Biochemist: The target is a BspA family leucine-rich repeat surface protein from Campylobacter lanienae, possibly just one domain of it: MEYFFPIKLYAPQSKDELKGLIYDEDIYLGDIDTSAITDMSWLFYRSWRKDFSGIESWDVSSVTDMSEMFAVCRNFNQPLNSWNVSSVVNMSWMFYNCENFNQPLNNWDVSNVTKMSGIFDDCKINDENKPKFTNMYDLMEKDDDEIPF

The starting design is a 93-residue minibinder: MFDLEFSKENFEEGYEKAVELFVESVRENHPELAEKAEEAGDYLREVAEEYPDDPDALMDAVKKVSNQVTNAGLAKPYHGLFHQLLDGIEELR

Co-folded model of the target and the binder:
Amino acid sequence: MEYFFPIKLYAPQSKDELKGLIYDEDIYLGDIDTSAITDMSWLFYRSWRKDFSGIESWDVSSVTDMSEMFAVCRNFNQPLNSWNVSSVVNMSWMFYNCENFNQPLNNWDVSNVTKMSGIFDDCKINDENKPKFTNMYDLMEKDDDEIPF
Amino acid sequence: MFDLEFSKENFEEGYEKAVELFVESVRENHPELAEKAEEAGDYLREVAEEYPDDPDALMDAVKKVSNQVTNAGLAKPYHGLFHQLLDGIEELR
Repeated sequence: MEYFFPIKLYAPQSKDELKGLIYDEDIYLGDIDTSAITDMSWLFYRSWRKDFSGIESWDVSSVTDMSEMFAVCRNFNQPLNSWNVSSVVNMSWMFYNCENFNQPLNNWDVSNVTKMSGIFDDCKINDENKPKFTNMYDLMEKDDDEIPF
Repeated sequence: MFDLEFSKENFEEGYEKAVELFVESVRENHPELAEKAEEAGDYLREVAEEYPDDPDALMDAVKKVSNQVTNAGLAKPYHGLFHQLLDGIEELR
């Protein structure tokens, strides 16, 4: 073995601590243990960060809110298919205006997501890469009494 | 939607107009949430009054209110308004 696998060097216990680490572009995202974080809303809003490598290793299994997480993140195009998003409830505008984002998300367990408005608005992701939202049509049917004909 | 041009003087008027538009729209279209909208509007005004030269404090307050609106199921009507506010605050930097 001529090298070793890096360990997690930072373990933020709050969203504010995580934001402080992300603000420093010299910090490798893969060095951050995110397992204590439950709210990642707006985390990379309008970020011009060019190197998101290591973010795919984040433990997001405790996260419930990813709304606006990459909103207006024009350079973002990192694979996230390894993320366990099964606890997420809110993905509203998560990839809003991510002009370059096109990565597979179709393996995501989105069964607990109840809020996904605008998740891919102004995003060029291919339909086959989008998450499989199970009852999207049923949600529209639930609102049928309020939709004008 | 409104195009907001921001200078320091123009920003204060634009910010107050956006808050007023939000509160009045919720009051008119979702009267069951009118009191919560008034509280959110008062919060936004209070932060602007206490931290008039702190764009980060203003942005955090707007994001907090936006999250409350999204959690109440009202995300679509107000998303554009909150992003216009955030864009305007960013111009203060």

How does it sit?

Structural biologist: Binder helices 3 and 4, with the loop between them, lie against target loops rich in aromatic residues. The binder's Met59, Lys63, His83 and Leu86 cover the target's Trp42 and Tyr45, while its Ala75, Lys76 and His79 meet Trp93. Both histidines also touch the target's Tyr96 and hydrogen-bond to its Glu68. Binder Asn67 and Asn71 add hydrogen bonds, and Asp60 and Asp87 form salt bridges with the target's Lys19 and Arg46, respectively. All structures and outcomes here are computed predictions, plausible but untested by experiment.

Biochemist: The first round is Ala75Val, where the loop rests on the target's Trp93. What happens?

Structural biologist: Predicted affinity is essentially unchanged, so the start remains the baseline. Valine touches the target's Trp93 and Ser117, but binder Lys76 leaves Trp93, perhaps cancelling any benefit.

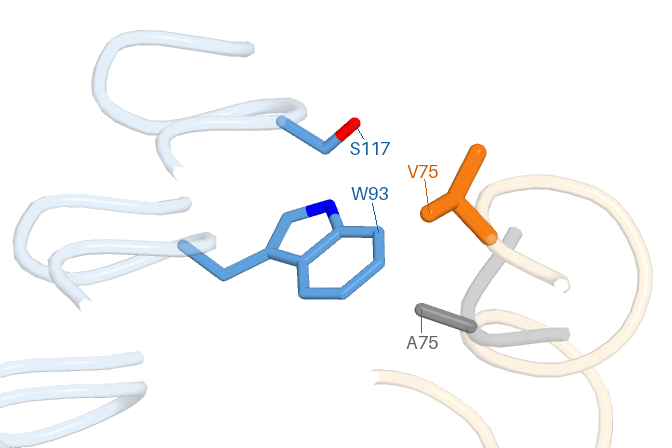
Ala75Val beside target Trp93 and Ser117, with the old side chain gray, the new one orange and target residues blue. Each close-up shows one of several predicted models, with close polar atoms joined by dashes; the text follows the consensus of the predictions, so the two can differ.

Biochemist: What about Leu86Gln? That leucine lies against the target's Trp42 and Tyr45.

Structural biologist: It brings a large predicted loss, with no reliable placement of the binder. A polar amide is probably a poor replacement for hydrocarbon against those rings.

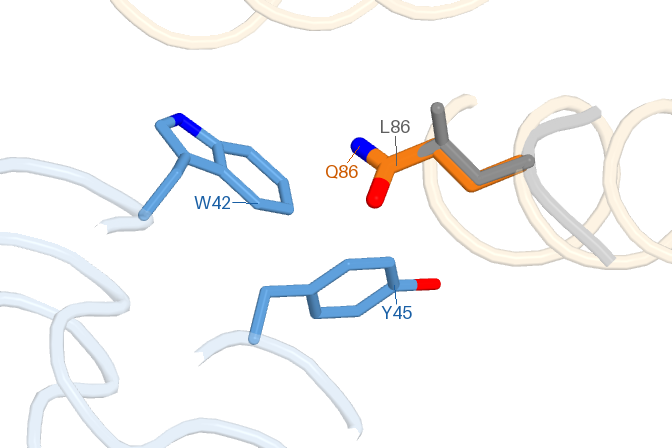
Leu86Gln laid onto the earlier pose, with target Trp42 and Tyr45.

Biochemist: Next is Lys63Asp + Lys76Tyr + Asp87Phe. The original residues contact the target's Trp42, Trp93 and Arg46, respectively.

Structural biologist: The combination badly underperforms in silico, and its pose is uncertain. Removing the charge that pairs with Arg46 could contribute, but the substitutions cannot be judged separately.

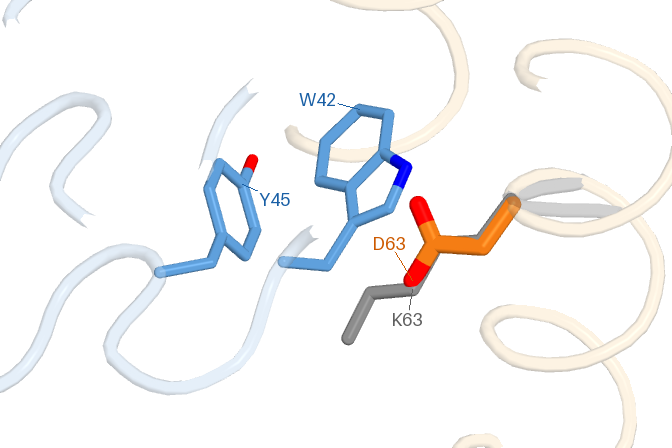
Lys63Asp laid onto the earlier pose, with target Trp42 and Tyr45.

Biochemist: And Asp60Glu, at the salt bridge with the target's Lys19?

Structural biologist: The prediction holds level, and the baseline stays. Glutamate makes the same bridge, suggesting that a flexible lysine accommodates either length of acid.

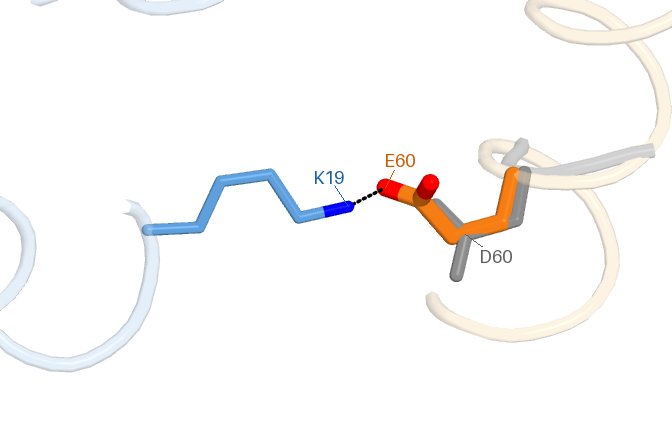
Asp60Glu with target Lys19.

Biochemist: How does Lys63Gln fare alone? The lysine leans on the target's Trp42.

Structural biologist: Predicted affinity increases, making this the new baseline. Glutamine keeps the Trp42 contact, while the binder shifts and its Asp60 loses the bridge to Lys19. A neutral side chain of moderate length may settle more easily against the indole ring.

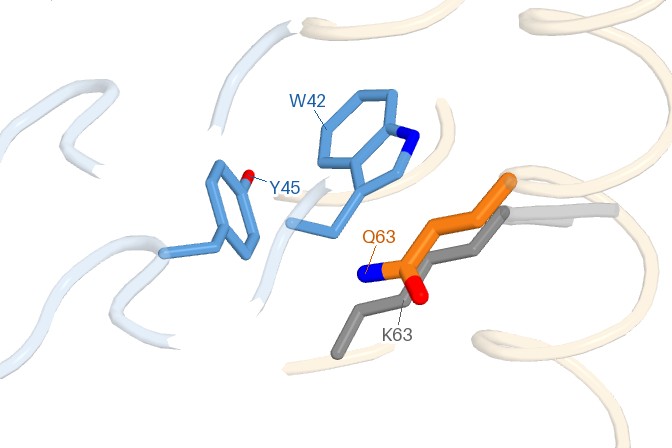
Lys63Gln with target Trp42 and Tyr45.

Biochemist: Then comes Phe2His + Asn71Lys + Tyr78Phe. Phe2 has no consistent partner, Asn71 hydrogen-bonds to the target's Asn90, and Tyr78 touches Phe149 at the target's tail.

Structural biologist: Predicted affinity decreases sharply, and no dependable pose emerges. Lysine may be too long for the asparagine's site, and it brings positive charge near the target's Lys115, though either other substitution could be responsible.

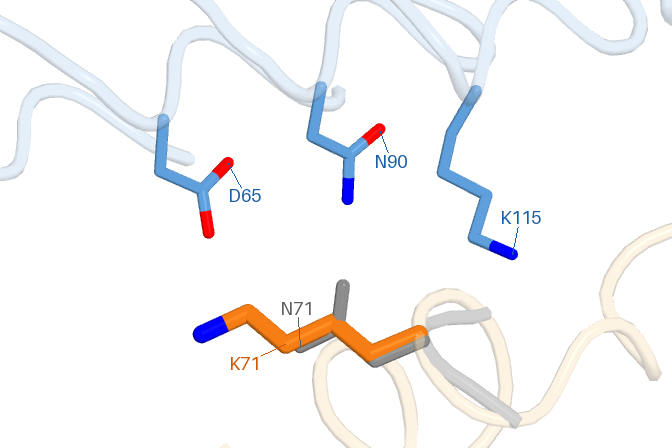
Asn71Lys laid onto the earlier pose, with target Asp65, Asn90 and Lys115.

Biochemist: What of Phe2Arg + Asn67Ser + Leu86Asn? Binder Asn67 hydrogen-bonds to the target's Ser41 and Trp42, Leu86 covers Trp42 and Tyr45, and Phe2 has no regular contact.

Structural biologist: The set underperforms in silico. Arginine grazes the target's Phe149, serine preserves the hydrogen bonds, and Asn86 touches and hydrogen-bonds to Tyr45 but leaves Trp42. Binder Asp60 regains Lys19, and Asn71 bonds to the target's Asp65. I suspect these polar contacts cannot make up for the missing leucine, although its effect is not isolated.

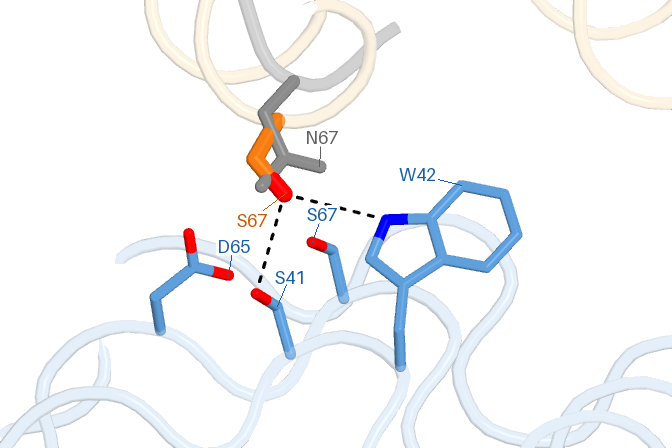
Asn67Ser with target Ser41, Trp42, Asp65 and Ser67.

Biochemist: Now Leu81Val + Leu86Gln + Glu90Gln. Leu81 touches the target's Phe149, Leu86 its Trp42 and Tyr45, and Glu90 its Arg46.

Structural biologist: That is a large predicted loss, with no trustworthy docking arrangement. Leu86Gln alone had the same effect earlier, so it may suffice here, and we learn little about the other two.

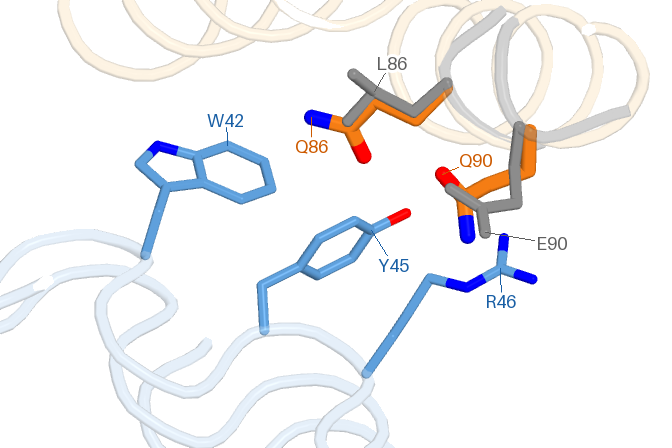
Leu86Gln + Glu90Gln laid onto the earlier pose, with target Trp42, Tyr45 and Arg46.

Biochemist: Glu12Pro changes a helix 1 residue with no lasting target contact. Does it matter?

Structural biologist: It ties with the baseline in silico and is not kept. Proline also stays clear of the target. Binder Asp60 recovers Lys19 while Glu90 leaves Arg46, which suggests these peripheral contacts come and go easily.

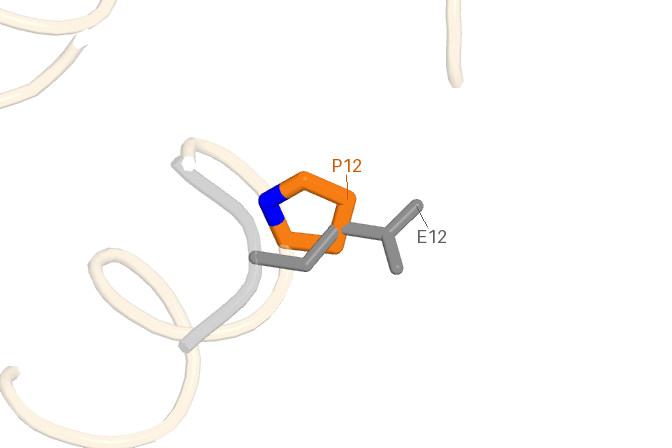
Glu12Pro, with no target residue close enough to draw.

Biochemist: And Ser25Thr, where helix 1 meets the target's Phe149?

Structural biologist: There is no real predicted change, so serine stays. Threonine touches the target's Ile147 as well as Phe149, and the Lys19 bridge reappears. The tail may be too mobile to reward extra contact.

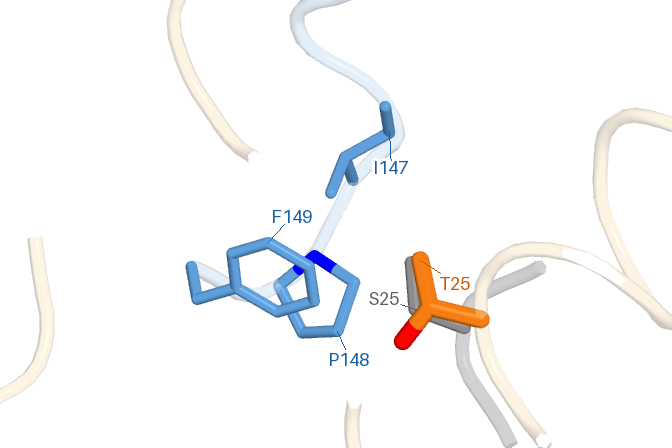
Ser25Thr with target Ile147, Pro148 and Phe149.

Biochemist: What does Leu86Ile do at the contact with the target's Trp42 and Tyr45?

Structural biologist: Predicted affinity decreases. Isoleucine still reaches both rings, but binder Met59 loses Tyr45 and Glu90 loses Arg46. Branching closer to the backbone probably alters the fit, so shape seems to matter along with hydrophobicity.

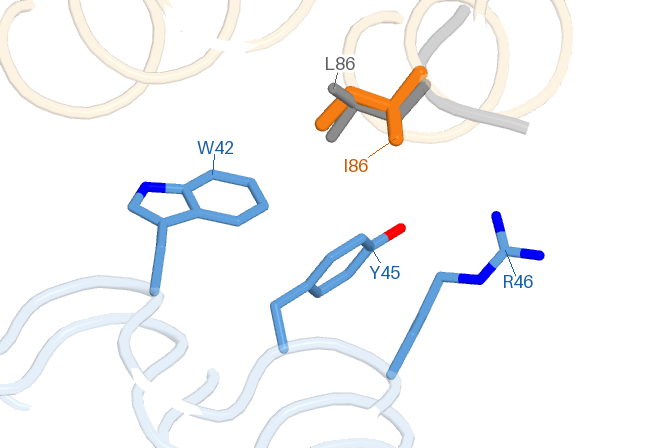
Leu86Ile with target Trp42, Tyr45 and Arg46.

Biochemist: The same exchange is made in Leu21Ile, whose leucine only brushes the target's Phe149.

Structural biologist: This one is neutral in silico, leaving the baseline in place. Isoleucine makes no sustained contact, and the original touch was probably worth little.

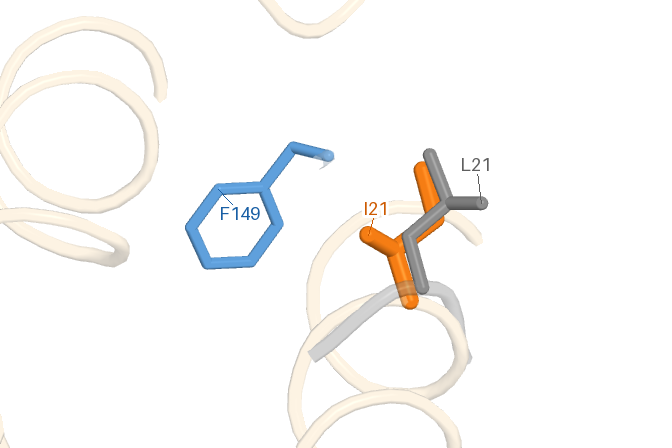
Leu21Ile with target Phe149.

Biochemist: Next, Ala61Glu + Gln63Lys + Ala75Gly. Ala61 has no steady partner, Gln63 rests on the target's Trp42, and Ala75 now just skims Trp93.

Structural biologist: Together they give a predicted loss. Glu61 finds no partner, Lys63 touches Trp42 and Tyr45, and Gly75 only grazes the target's Phe149. As the pose shifts, binder Met59 loses Tyr45 and Asn67 loses its bond to Ser41, though contacts form with the target's Lys19, Trp42 and Glu68. The result fits a preference for glutamine at 63, but glycine could also loosen the loop.

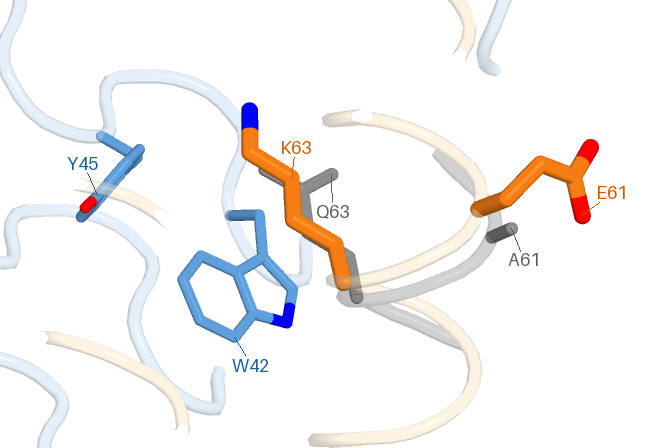
Gln63Lys + Ala61Glu with target Trp42 and Tyr45.

Biochemist: How about Met59Glu + Asn67Ser + Gln68Ala? Met59 lies on the target's Tyr45, Asn67 bonds to its Ser41 and Trp42, and Gln68 makes no stable contact.

Structural biologist: This trio outperforms the baseline in silico and replaces it. Glu59 still lies on Tyr45, binder Ser67 bonds only to Trp42, and Ala68 remains out of contact. Binder Asn71 gains a hydrogen bond to the target's Asp65, as in the earlier round containing Asn67Ser. The smaller serine may make room for that, and alanine favors helices, but no single substitution can take the credit.

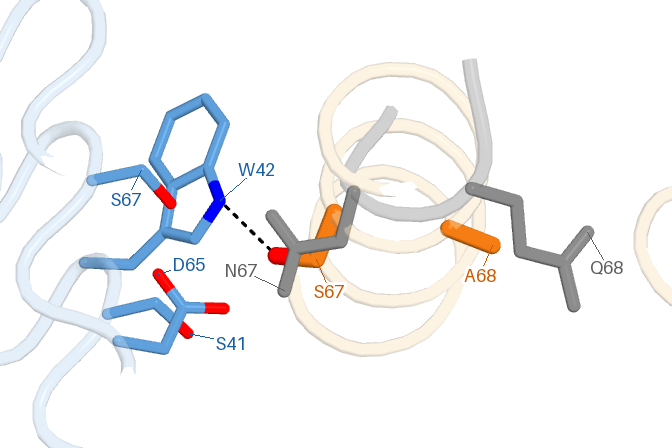
Asn67Ser + Gln68Ala with target Ser41, Trp42, Asp65 and Ser67.

Biochemist: Asn29His alters a helix 1 residue without a consistent target contact. What follows?

Structural biologist: Predicted affinity stays about level, so it is not adopted. Histidine reaches the target's Pro148, another tail contact that apparently adds little.

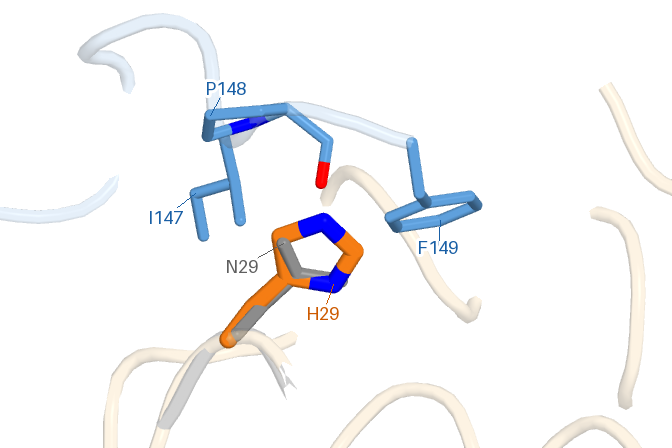
Asn29His with target Ile147, Pro148 and Phe149.

Biochemist: And Lys76Asp, where the loop's lysine lies against the target's Trp93?

Structural biologist: It yields a predicted gain and becomes the baseline. Aspartate makes only glancing contact with Trp93, but binder His79 now hydrogen-bonds to that tryptophan. The shorter side chain may let the histidine and indole align better.

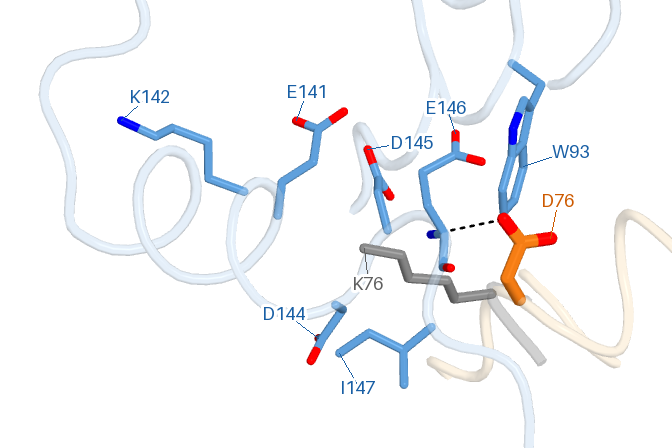
Lys76Asp with target Trp93 and nearby tail residues, including Asp144, Asp145 and Glu146.

Biochemist: What about Val69Ala, in helix 3? That valine has no persistent contact with the target.

Structural biologist: The variant underperforms in silico. Alanine makes no contact either, so the interface does not explain the result. Valine may support the binder's own fold.

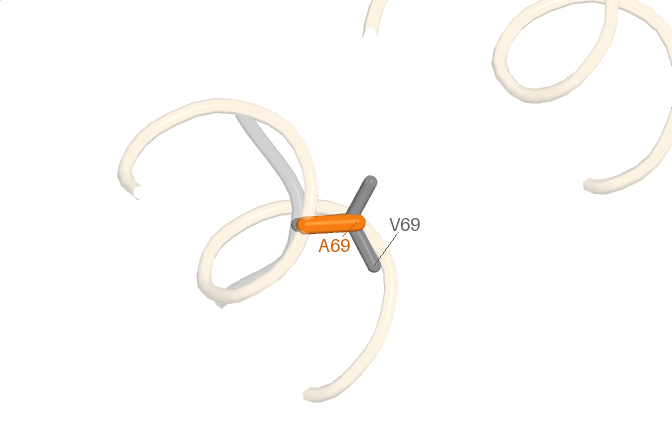
Val69Ala, with no target residue near enough to show.

Biochemist: Which design is best overall?

Structural biologist: The one carrying Met59Glu + Lys63Gln + Asn67Ser + Gln68Ala + Lys76Asp, with a large predicted gain over the start and a confidently modelled interface: MFDLEFSKENFEEGYEKAVELFVESVRENHPELAEKAEEAGDYLREVAEEYPDDPDALEDAVQKVSSAVTNAGLADPYHGLFHQLLDGIEELR

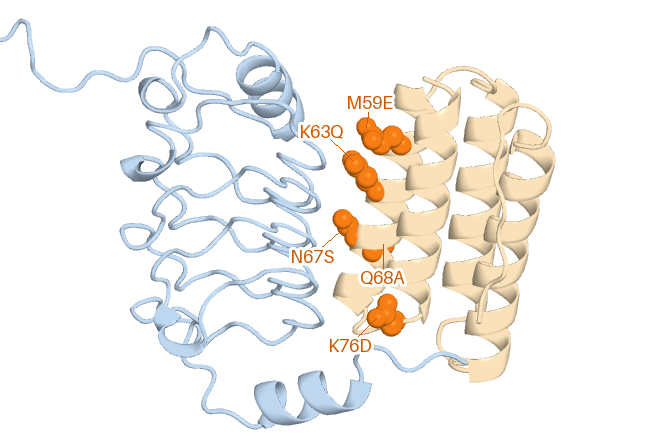
The final complex, with the target pale blue, the binder pale orange and side chains that differ from the start as orange spheres.

Biochemist: So what does this target want from a binder?

Structural biologist: The predictions favor close cover of its aromatic residues, surrounded by polar contacts. Leucine at binder position 86 suits the target's Trp42 and Tyr45 better than any replacement tried. Binder Gln63, Ser66 and Ser67 also meet Trp42, with Glu59 on Tyr45. At 63, glutamine is preferred to lysine.

The binder's His79 and His83 combine aromatic packing with hydrogen bonds to the target's Glu68, although neither was varied. Near the target's Trp93, aspartate is preferred to lysine at binder position 76, and alanine suffices at 75. Binder Asn71 bonds to the target's Asp65 and Asn90. At the edges, acidic Asp87 and Glu90 pair with the target's Arg46, and either acid at 60 can pair with its Lys19.

The predictions argue against polar or beta-branched residues at binder position 86 and against shrinking Val69 to alanine. Asp63, Lys71 and Phe87 deserve caution, though each appears only within a combination. Extra contacts with the target's tail bring no predicted benefit.